# Nanobody mutations against Bermanella DsrH

The target was the DsrH protein from Bermanella.

Target sequence: MSHSNNLHLVQRSPFTHSSLKDCLNVASENDSILLMQDGVFALQQSLNPKQAIYAIKADCLARGLDTNLQNVQYLSMDEMVTLCSQHKQSISWF

Starting nanobody (both chains numbered sequentially): QVQLVESGGGLVQAGDSLTLSCAASGRTSRIAGMGWFRQHPGKEREFVASIRLINGNTYYADSVKGRFTISRDDVKNMVYLQMNSLKPEDTAVYYCAASQQNEGLTSVETYAYWGQGTQVTVSS

The two are predicted to dock like this:
């Protein structure tokens, strides 16, 4: 299944920054959200947006987070590059 | 949300080939993996094959490696199972399944969406 809308890269923890909240306020239903770096701490909340949710697996493991949530696709860095190429553009939130 | 419809099952002879198809519809943009499972009479569903959609990696049960091939057509939202060198022990109901997770694609528990199944019968 291909993506043609925006990919939002969320790099800051929702516990310290409003980046995810701001992202979700502007993201369209068909956009995707990629959690990376401290952004993966969002997975400690009940997170059920309409958008597809991705997380960098290495960033989760480095922070002691599980990689088994059913609504999350966990990616390697090579897969992140592939995901970026599948979207119209990437928007960073840090 | 996601609907899956299998087709292509039937009665064949040992040694024959058969191709199963699975059409996915609905909100398919969140699907991360798709797979095939089968259920022998009186048994639990067992893993057959799956594909990780982001990178195309495929996984196979040992009992089907070298004989079965999973493939996909992202434009048509189709997944296929090419079954070659069929044996009577391949007789089962085959189910298409889809997951929003891209990890654990060999486990029944990972898949949230299931088709109704299609019967494959291999006579000796």
């Amino acid at each position: 299944m291909s993506h043609s809308n925006n990919l939002h890269l969320v790099q800051r923890s929702p516990f310290t920054h409003s980046s995810l909240k701001d992202c979700l306020n502007v993201a369209s239903e068909n956009d995707s959200i990629l959690l990376m770096q401290d952004g993966v701490f969002a997975l400690q909340q009940s997170l059920n947006p309409k958008q597809a949710i991705y997380a960098i697996k290495a960033d989760c493991l480095a922070r002691g987070l599980d990689t088994n949530l059913q609504n999350v696709q966990y990616l390697s860095m090579d897969e992140m590059v592939t995901l970026c190429s599948q979207h119209k553009q990437s928007i960073s939130w840090f | 949300q996601v609907q899956l419809v299998e087709s292509g099952g039937g009665l064949v002879q040992a040694g024959d080939s058969l191709t199963l198809s699975c059409a996915a519809s609905g909100r398919t943009s969140r699907i991360a993996g798709m797979g095939w499972f089968r259920q022998h009479p009186g048994k639990e569903r067992e893993f057959v094959a799956s594909i990780r959609l982001i990178n195309g990696n495929t996984y196979y049960a040992d009992s089907v490696k070298g004989r079965f091939t999973i493939s996909r057509d992202d434009v048509k939202n189709m997944v296929y199972l090419q079954m070659n060198s069929l044996k009577p022990e391949d007789t089962a109901v085959y189910y298409c399944a889809a997951s929003q997770q891209n990890e654990g694609l060999t486990s029944v528990e990972t898949y949230a969406y299931w088709g109704q199944g299609t019967q494959v019968t291999v006579s000796s």

All structures and effects below are model predictions, and none was tested experimentally.

## 1. N102F

The binder's Asn102, in CDR3, packed against target Gln73 and hydrogen-bonded to the backbone of target Tyr74. Model output for N102F showed impaired binding. No reliable pose emerged, perhaps because phenylalanine has no polar group to replace the amide.

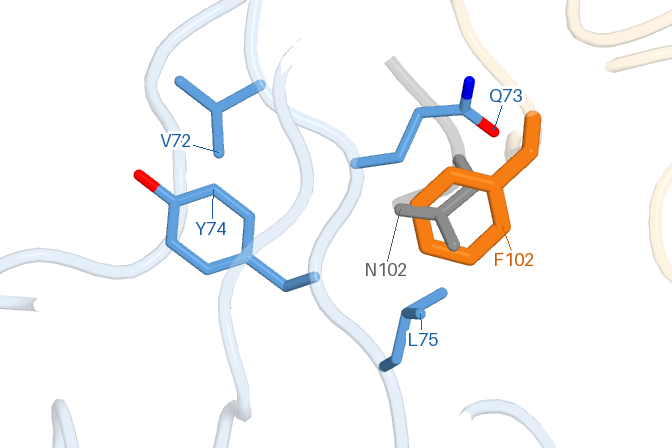
N102F near target Val72, Gln73, Tyr74 and Leu75, with the old side chain gray, the new one orange and target residues blue. These views use one predicted model apiece and draw its polar contacts as dashes; only those that persist from model to model count as bonds in the text.

## 2. N102W

This candidate replaced the same asparagine, the partner of target Gln73 and Tyr74, with tryptophan. Predicted affinity decreased relative to the parent, and the pose was again uncertain. The indole can donate a hydrogen bond, but probably not from where the small amide sat.

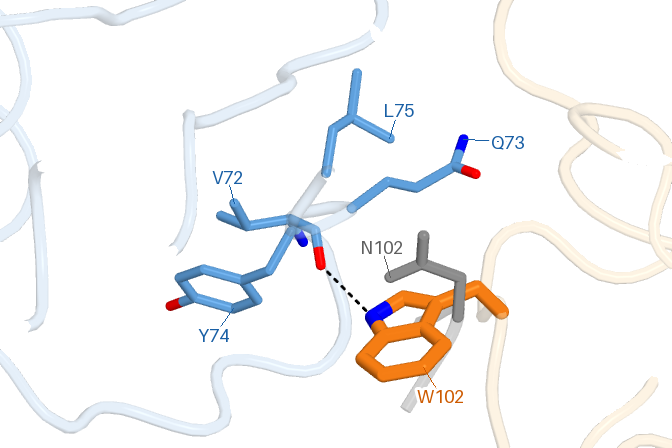
N102W near target Val72, Gln73, Tyr74 and Leu75.

## 3. A32E + I54F

The binder's Ala32 (CDR1) rested on target Gln73, while its Ile54 (CDR2) lay against target Leu75, Glu79 and Leu83. The predicted binding outlook for A32E + I54F was strongly negative. The model could not place this candidate confidently. Either larger side chain might have crowded the interface, but their effects could not be separated.

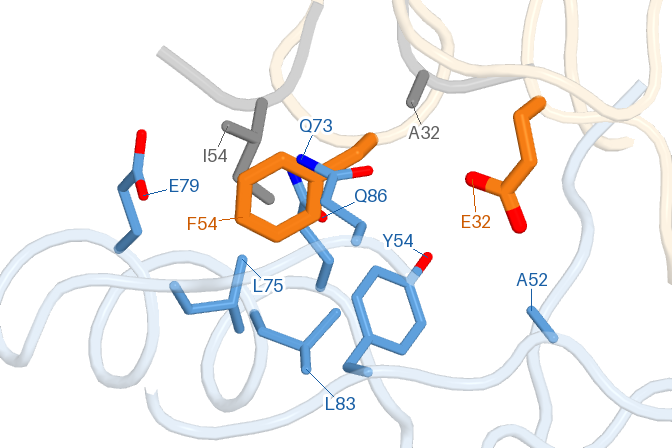
A32E + I54F with target Ala52, Tyr54, Gln73, Leu75, Glu79, Leu83 and Gln86.

## 4. Q101R

Gln101, in the binder's CDR3, packed against target Gln70. For Q101R, computed binding came out about level with the parent, which was retained. Arginine made the same contact, suggesting that extra length and positive charge found nothing more to engage.

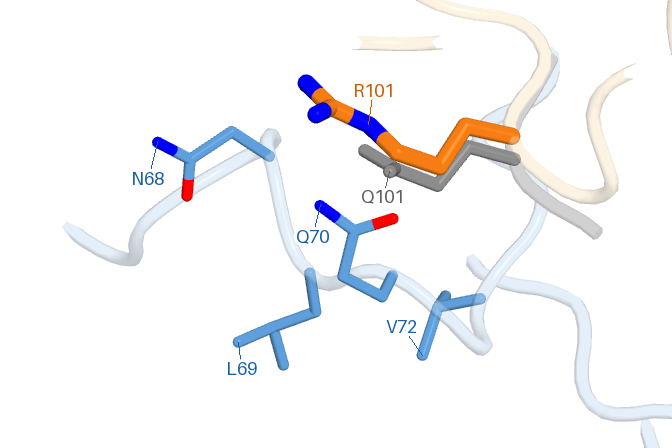
Q101R near target Asn68, Leu69, Gln70 and Val72.

## 5. L53M

The binder's Leu53, in CDR2, only grazed target Met1. Model output for L53M showed essentially unaltered binding, so the parent stayed. Methionine made no lasting target contact, and the binder's framework Asn77 lost its packing on Met1. These contacts with the target's N-terminus apparently mattered little.

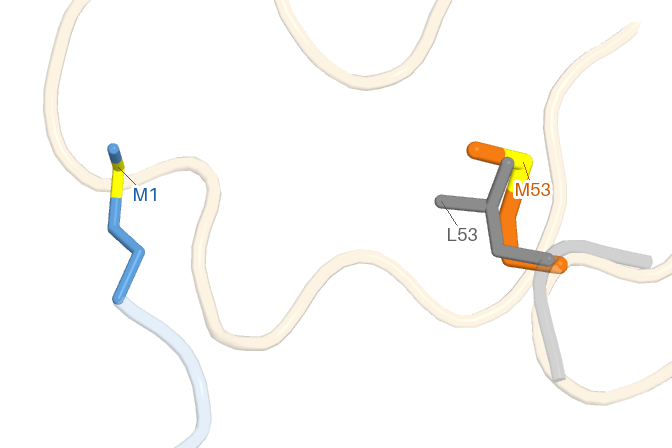
L53M with target Met1.

## 6. A32G

This mutation removed the methyl group of binder Ala32, which sat against target Gln73. Predicted affinity increased, and A32G became the parent. Gly32 only brushed Gln73, but the backbone of binder Arg30 gained a hydrogen bond to that residue. The extra room or flexibility may have let CDR1 settle better against the target strand.

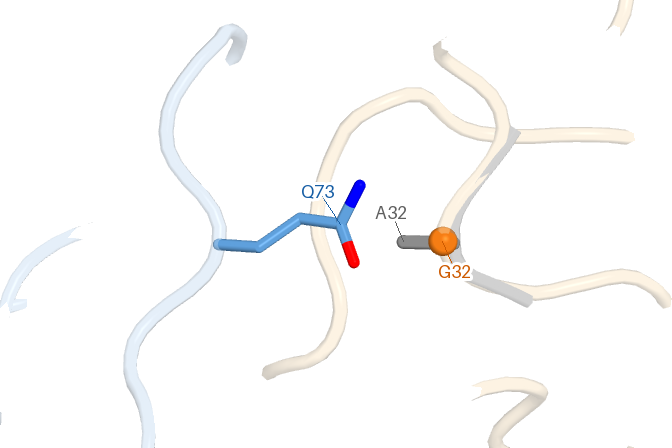
A32G with target Gln73.

## 7. I54T + E103W

Binder Ile54 packed on target Leu75, Glu79 and Leu83. Binder Glu103, in CDR3, formed a salt bridge with target Lys57 and leaned on Tyr74. The modelled binding outlook for I54T + E103W was strongly negative, with no dependable pose. Threonine offers less hydrophobic surface and tryptophan cannot form the salt bridge, so either could have been responsible.

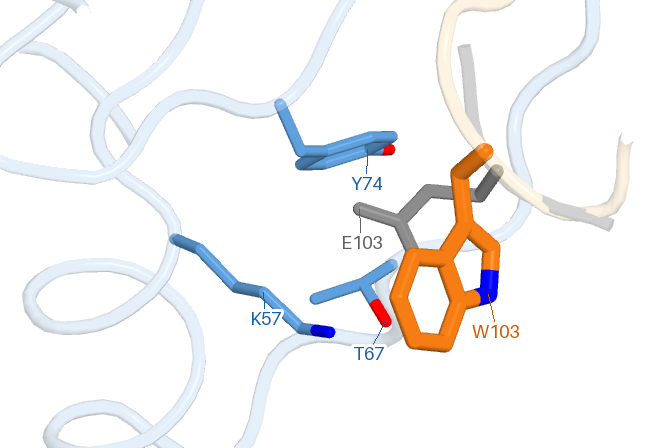
E103W, laid onto the parent's pose, with target Lys57, Thr67 and Tyr74.

## 8. N102L

Binder Asn102 still contacted target Gln73 and bonded to the Tyr74 backbone. With N102L, the computed result was a loss of binding relative to the parent. The pose was unresolved. Leucine is close to asparagine in size and shape, which pointed to the missing polar group rather than bulk alone.

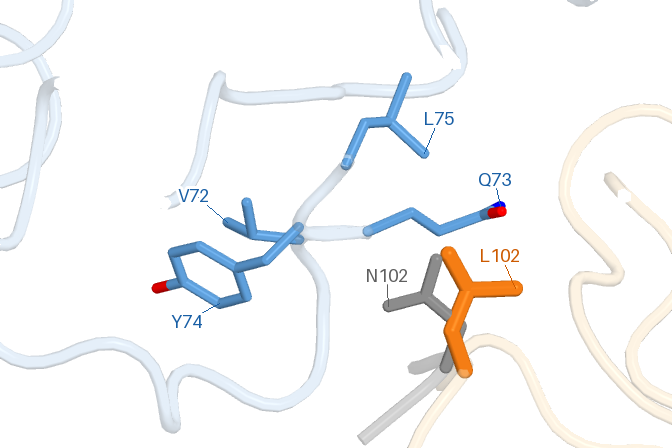
N102L near target Val72, Gln73, Tyr74 and Leu75.

## 9. Q101T

In the parent, binder Gln101 packed on target Leu69 and Gln70 and shared a backbone-to-backbone hydrogen bond with Gln70. Model output for Q101T showed greatly improved binding, and the mutation was carried forward alongside A32G.

Threonine kept both Gln70 contacts and added hydrogen bonds to the backbones of target Leu69 and Val72. A hydroxyl held close to the main chain probably suited this loop better than the long reach of glutamine or arginine. Elsewhere, binder Gln100 gained packing on target Asn71, and binder Arg30 traded its bond to Gln73 for one to the backbone of target Pro49.

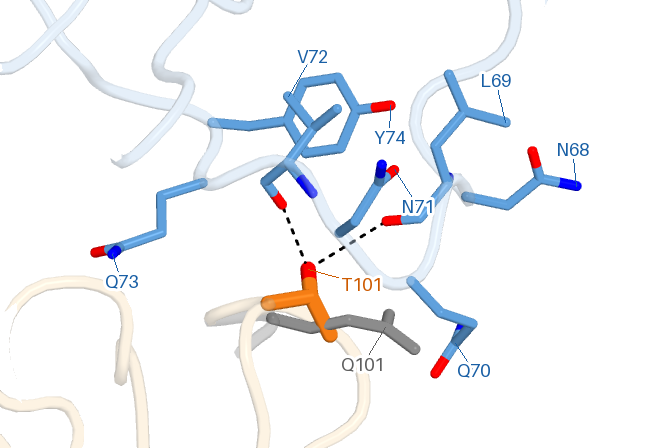
Q101T beside the target segment from Asn68 to Tyr74.

## 10. R30D + N102Q

Binder Arg30, in CDR1, bonded to the target's Pro49 backbone and packed on Gln51 and Ala52. Binder Asn102 lay against target Gln73 and Tyr74, bonding to the latter's backbone. Predicted affinity for R30D + N102Q fell far below the parent's, and no trustworthy pose was found. Aspartate cannot donate to a backbone carbonyl as arginine can, and glutamine's extra carbon may have misplaced the amide. Neither mutation was tested alone.

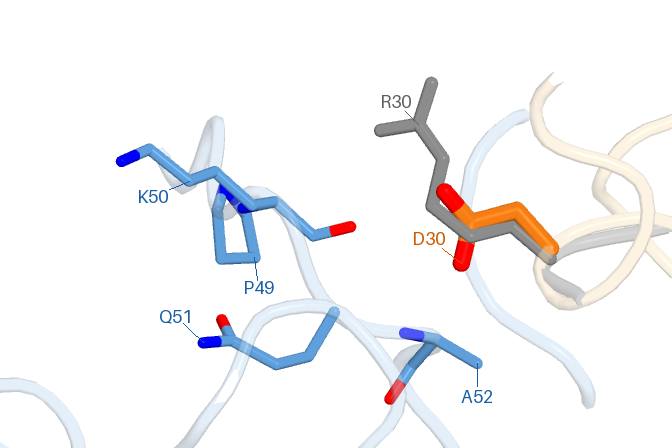
R30D, laid onto the parent's pose, with target Pro49, Lys50, Gln51 and Ala52.

## 11. N102I

Isoleucine replaced binder Asn102, which packed on target Gln73 and Tyr74 and bonded to the Tyr74 backbone. The predicted binding outlook for N102I was strongly negative.

Ile102 kept only the Gln73 packing. Binder Arg52 also lost its bond to the Tyr74 backbone, and binder Arg30 its bond to Pro49, while binder Met34 picked up a contact with target Met1. The asparagine therefore seemed to help hold the neighboring loops in register.

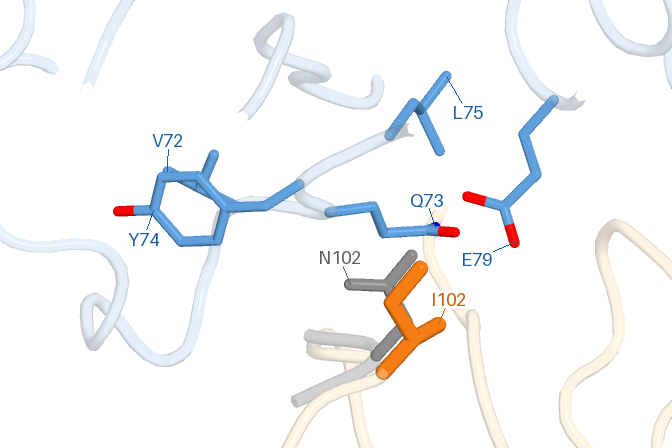
N102I near target Val72, Gln73, Tyr74, Leu75 and Glu79.

## 12. R52E + N102G

Binder Arg52 (CDR2) and Asn102 both hydrogen-bonded to the target's Tyr74 backbone, and Arg52 also formed a salt bridge with target Glu79. For R52E + N102G, the computed result was a large loss of binding. The candidate had no confident placement. It removed both side chains that held Tyr74 and probably set like charges against each other at Glu79, though each mutation's share was unknown.

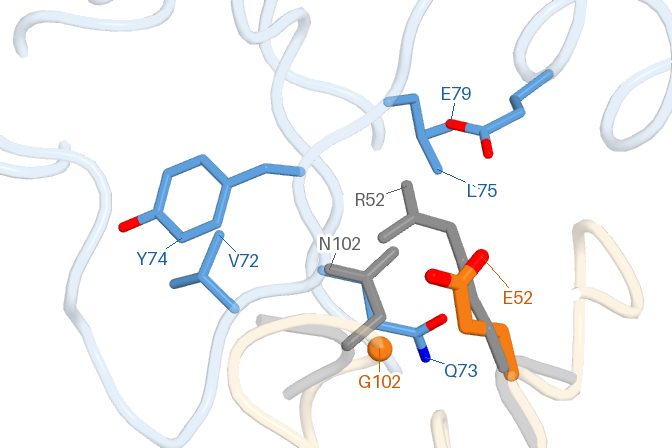
R52E + N102G, laid onto the parent's pose, with target Val72 to Leu75 and Glu79.

## 13. S29F

The binder's Ser29, in CDR1, lightly touched target Ala52 and Tyr54. Model output for S29F showed severely impaired binding, without a reliable pose. Such faint contacts did not explain the drop. The ring may have lacked room or altered the loop's shape.

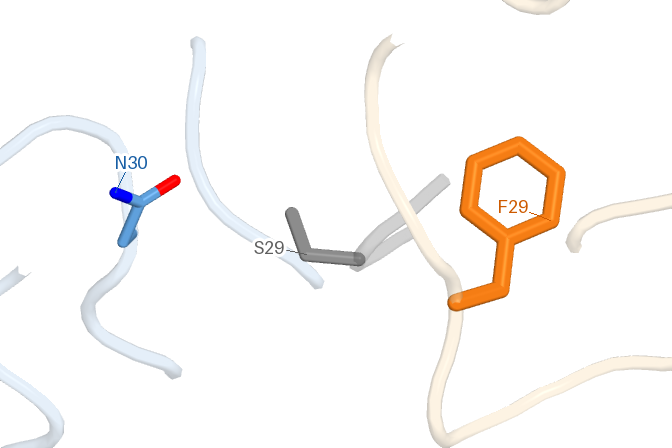
S29F, laid onto the parent's pose, with target Asn30.

## 14. I31L

Binder Ile31, also in CDR1, made only marginal contact with target Gln73. Predicted affinity for I31L roughly matched that of the parent, which was kept. Leu31 formed a hydrogen bond to Gln73 through its backbone, but this brought no evident benefit. The two similar side chains appeared interchangeable.

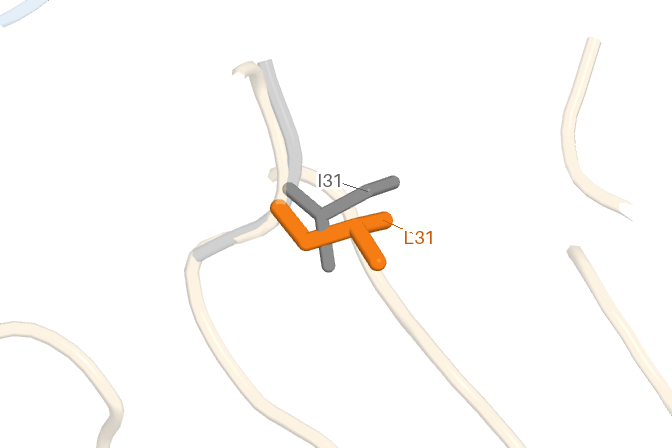
I31L, with no target residue close enough to be drawn.

## 15. L53F + T110V

Binder Leu53 had no persistent target contact, and binder Thr110, in CDR3, skimmed target Gln70. The modelled binding outlook for L53F + T110V was positive, and this candidate became the parent.

Phe53 still made no steady contact, and Val110 only skimmed Gln70. The backbone of binder Glu109 gained a hydrogen bond to Gln70, while binder Gln100 lost its packing on Asn71. The benefit may have come indirectly through loop shape, and it could not be assigned to either mutation.

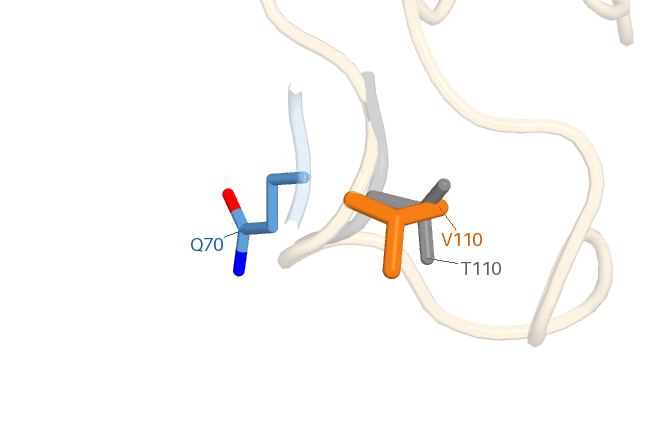
T110V with target Gln70.

## 16. N55V

The binder's Asn55, in CDR2, hydrogen-bonded to target Glu79. For N55V, computed binding fell far short of the parent's. Valine packed on target Glu79 and Thr82 but could not replace the bond, probably leaving the carboxylate poorly satisfied. Binder Ile54 also lost contact with target Leu83 and gained one with target Tyr54.

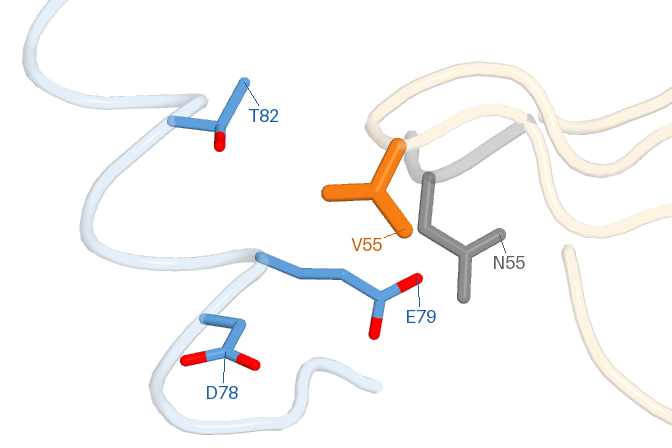
N55V near target Asp78, Glu79 and Thr82.

## The resulting design

The best design was candidate 15, carrying A32G + L53F + Q101T + T110V. It was predicted to bind far better than the starting nanobody, with a confidently modelled interface.

Final sequence: QVQLVESGGGLVQAGDSLTLSCAASGRTSRIGGMGWFRQHPGKEREFVASIRFINGNTYYADSVKGRFTISRDDVKNMVYLQMNSLKPEDTAVYYCAASQTNEGLTSVEVYAYWGQGTQVTVSS

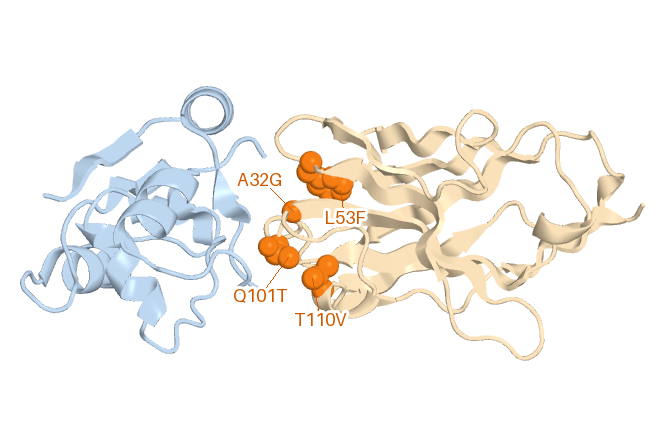
The final complex, with the target pale blue, the binder pale orange and side chains that differ from the start as orange spheres.

## What the predictions favored

The predictions favored polar groups placed precisely against the target's exposed backbone from Leu69 to Tyr74. On the binder, that meant a short hydroxyl side chain at 101 (threonine) and asparagine at 102, where every substitution tried alone lowered predicted binding. Arg52 also held the Tyr74 backbone and joined Asn55 in pairing with target Glu79, while the aliphatic Ile54 covered target Leu75 and Leu83.

Further out, binder Glu103 paired with target Lys57, Arg30 bonded to the Pro49 backbone, and Arg27 reached target Glu29 and the Lys50 backbone. Binder positions 30, 52, 54 and 103 were changed only in pairs, and 27 not at all, so their individual importance remained an inference.

Glycine was favored at binder position 32, and Phe53 with Val110 helped as a pair. The predictions argued against hydrophobic replacements for Asn55 or Asn102, against a bulky ring at 29 and, less certainly, against reversing the charge of Arg30 or Arg52.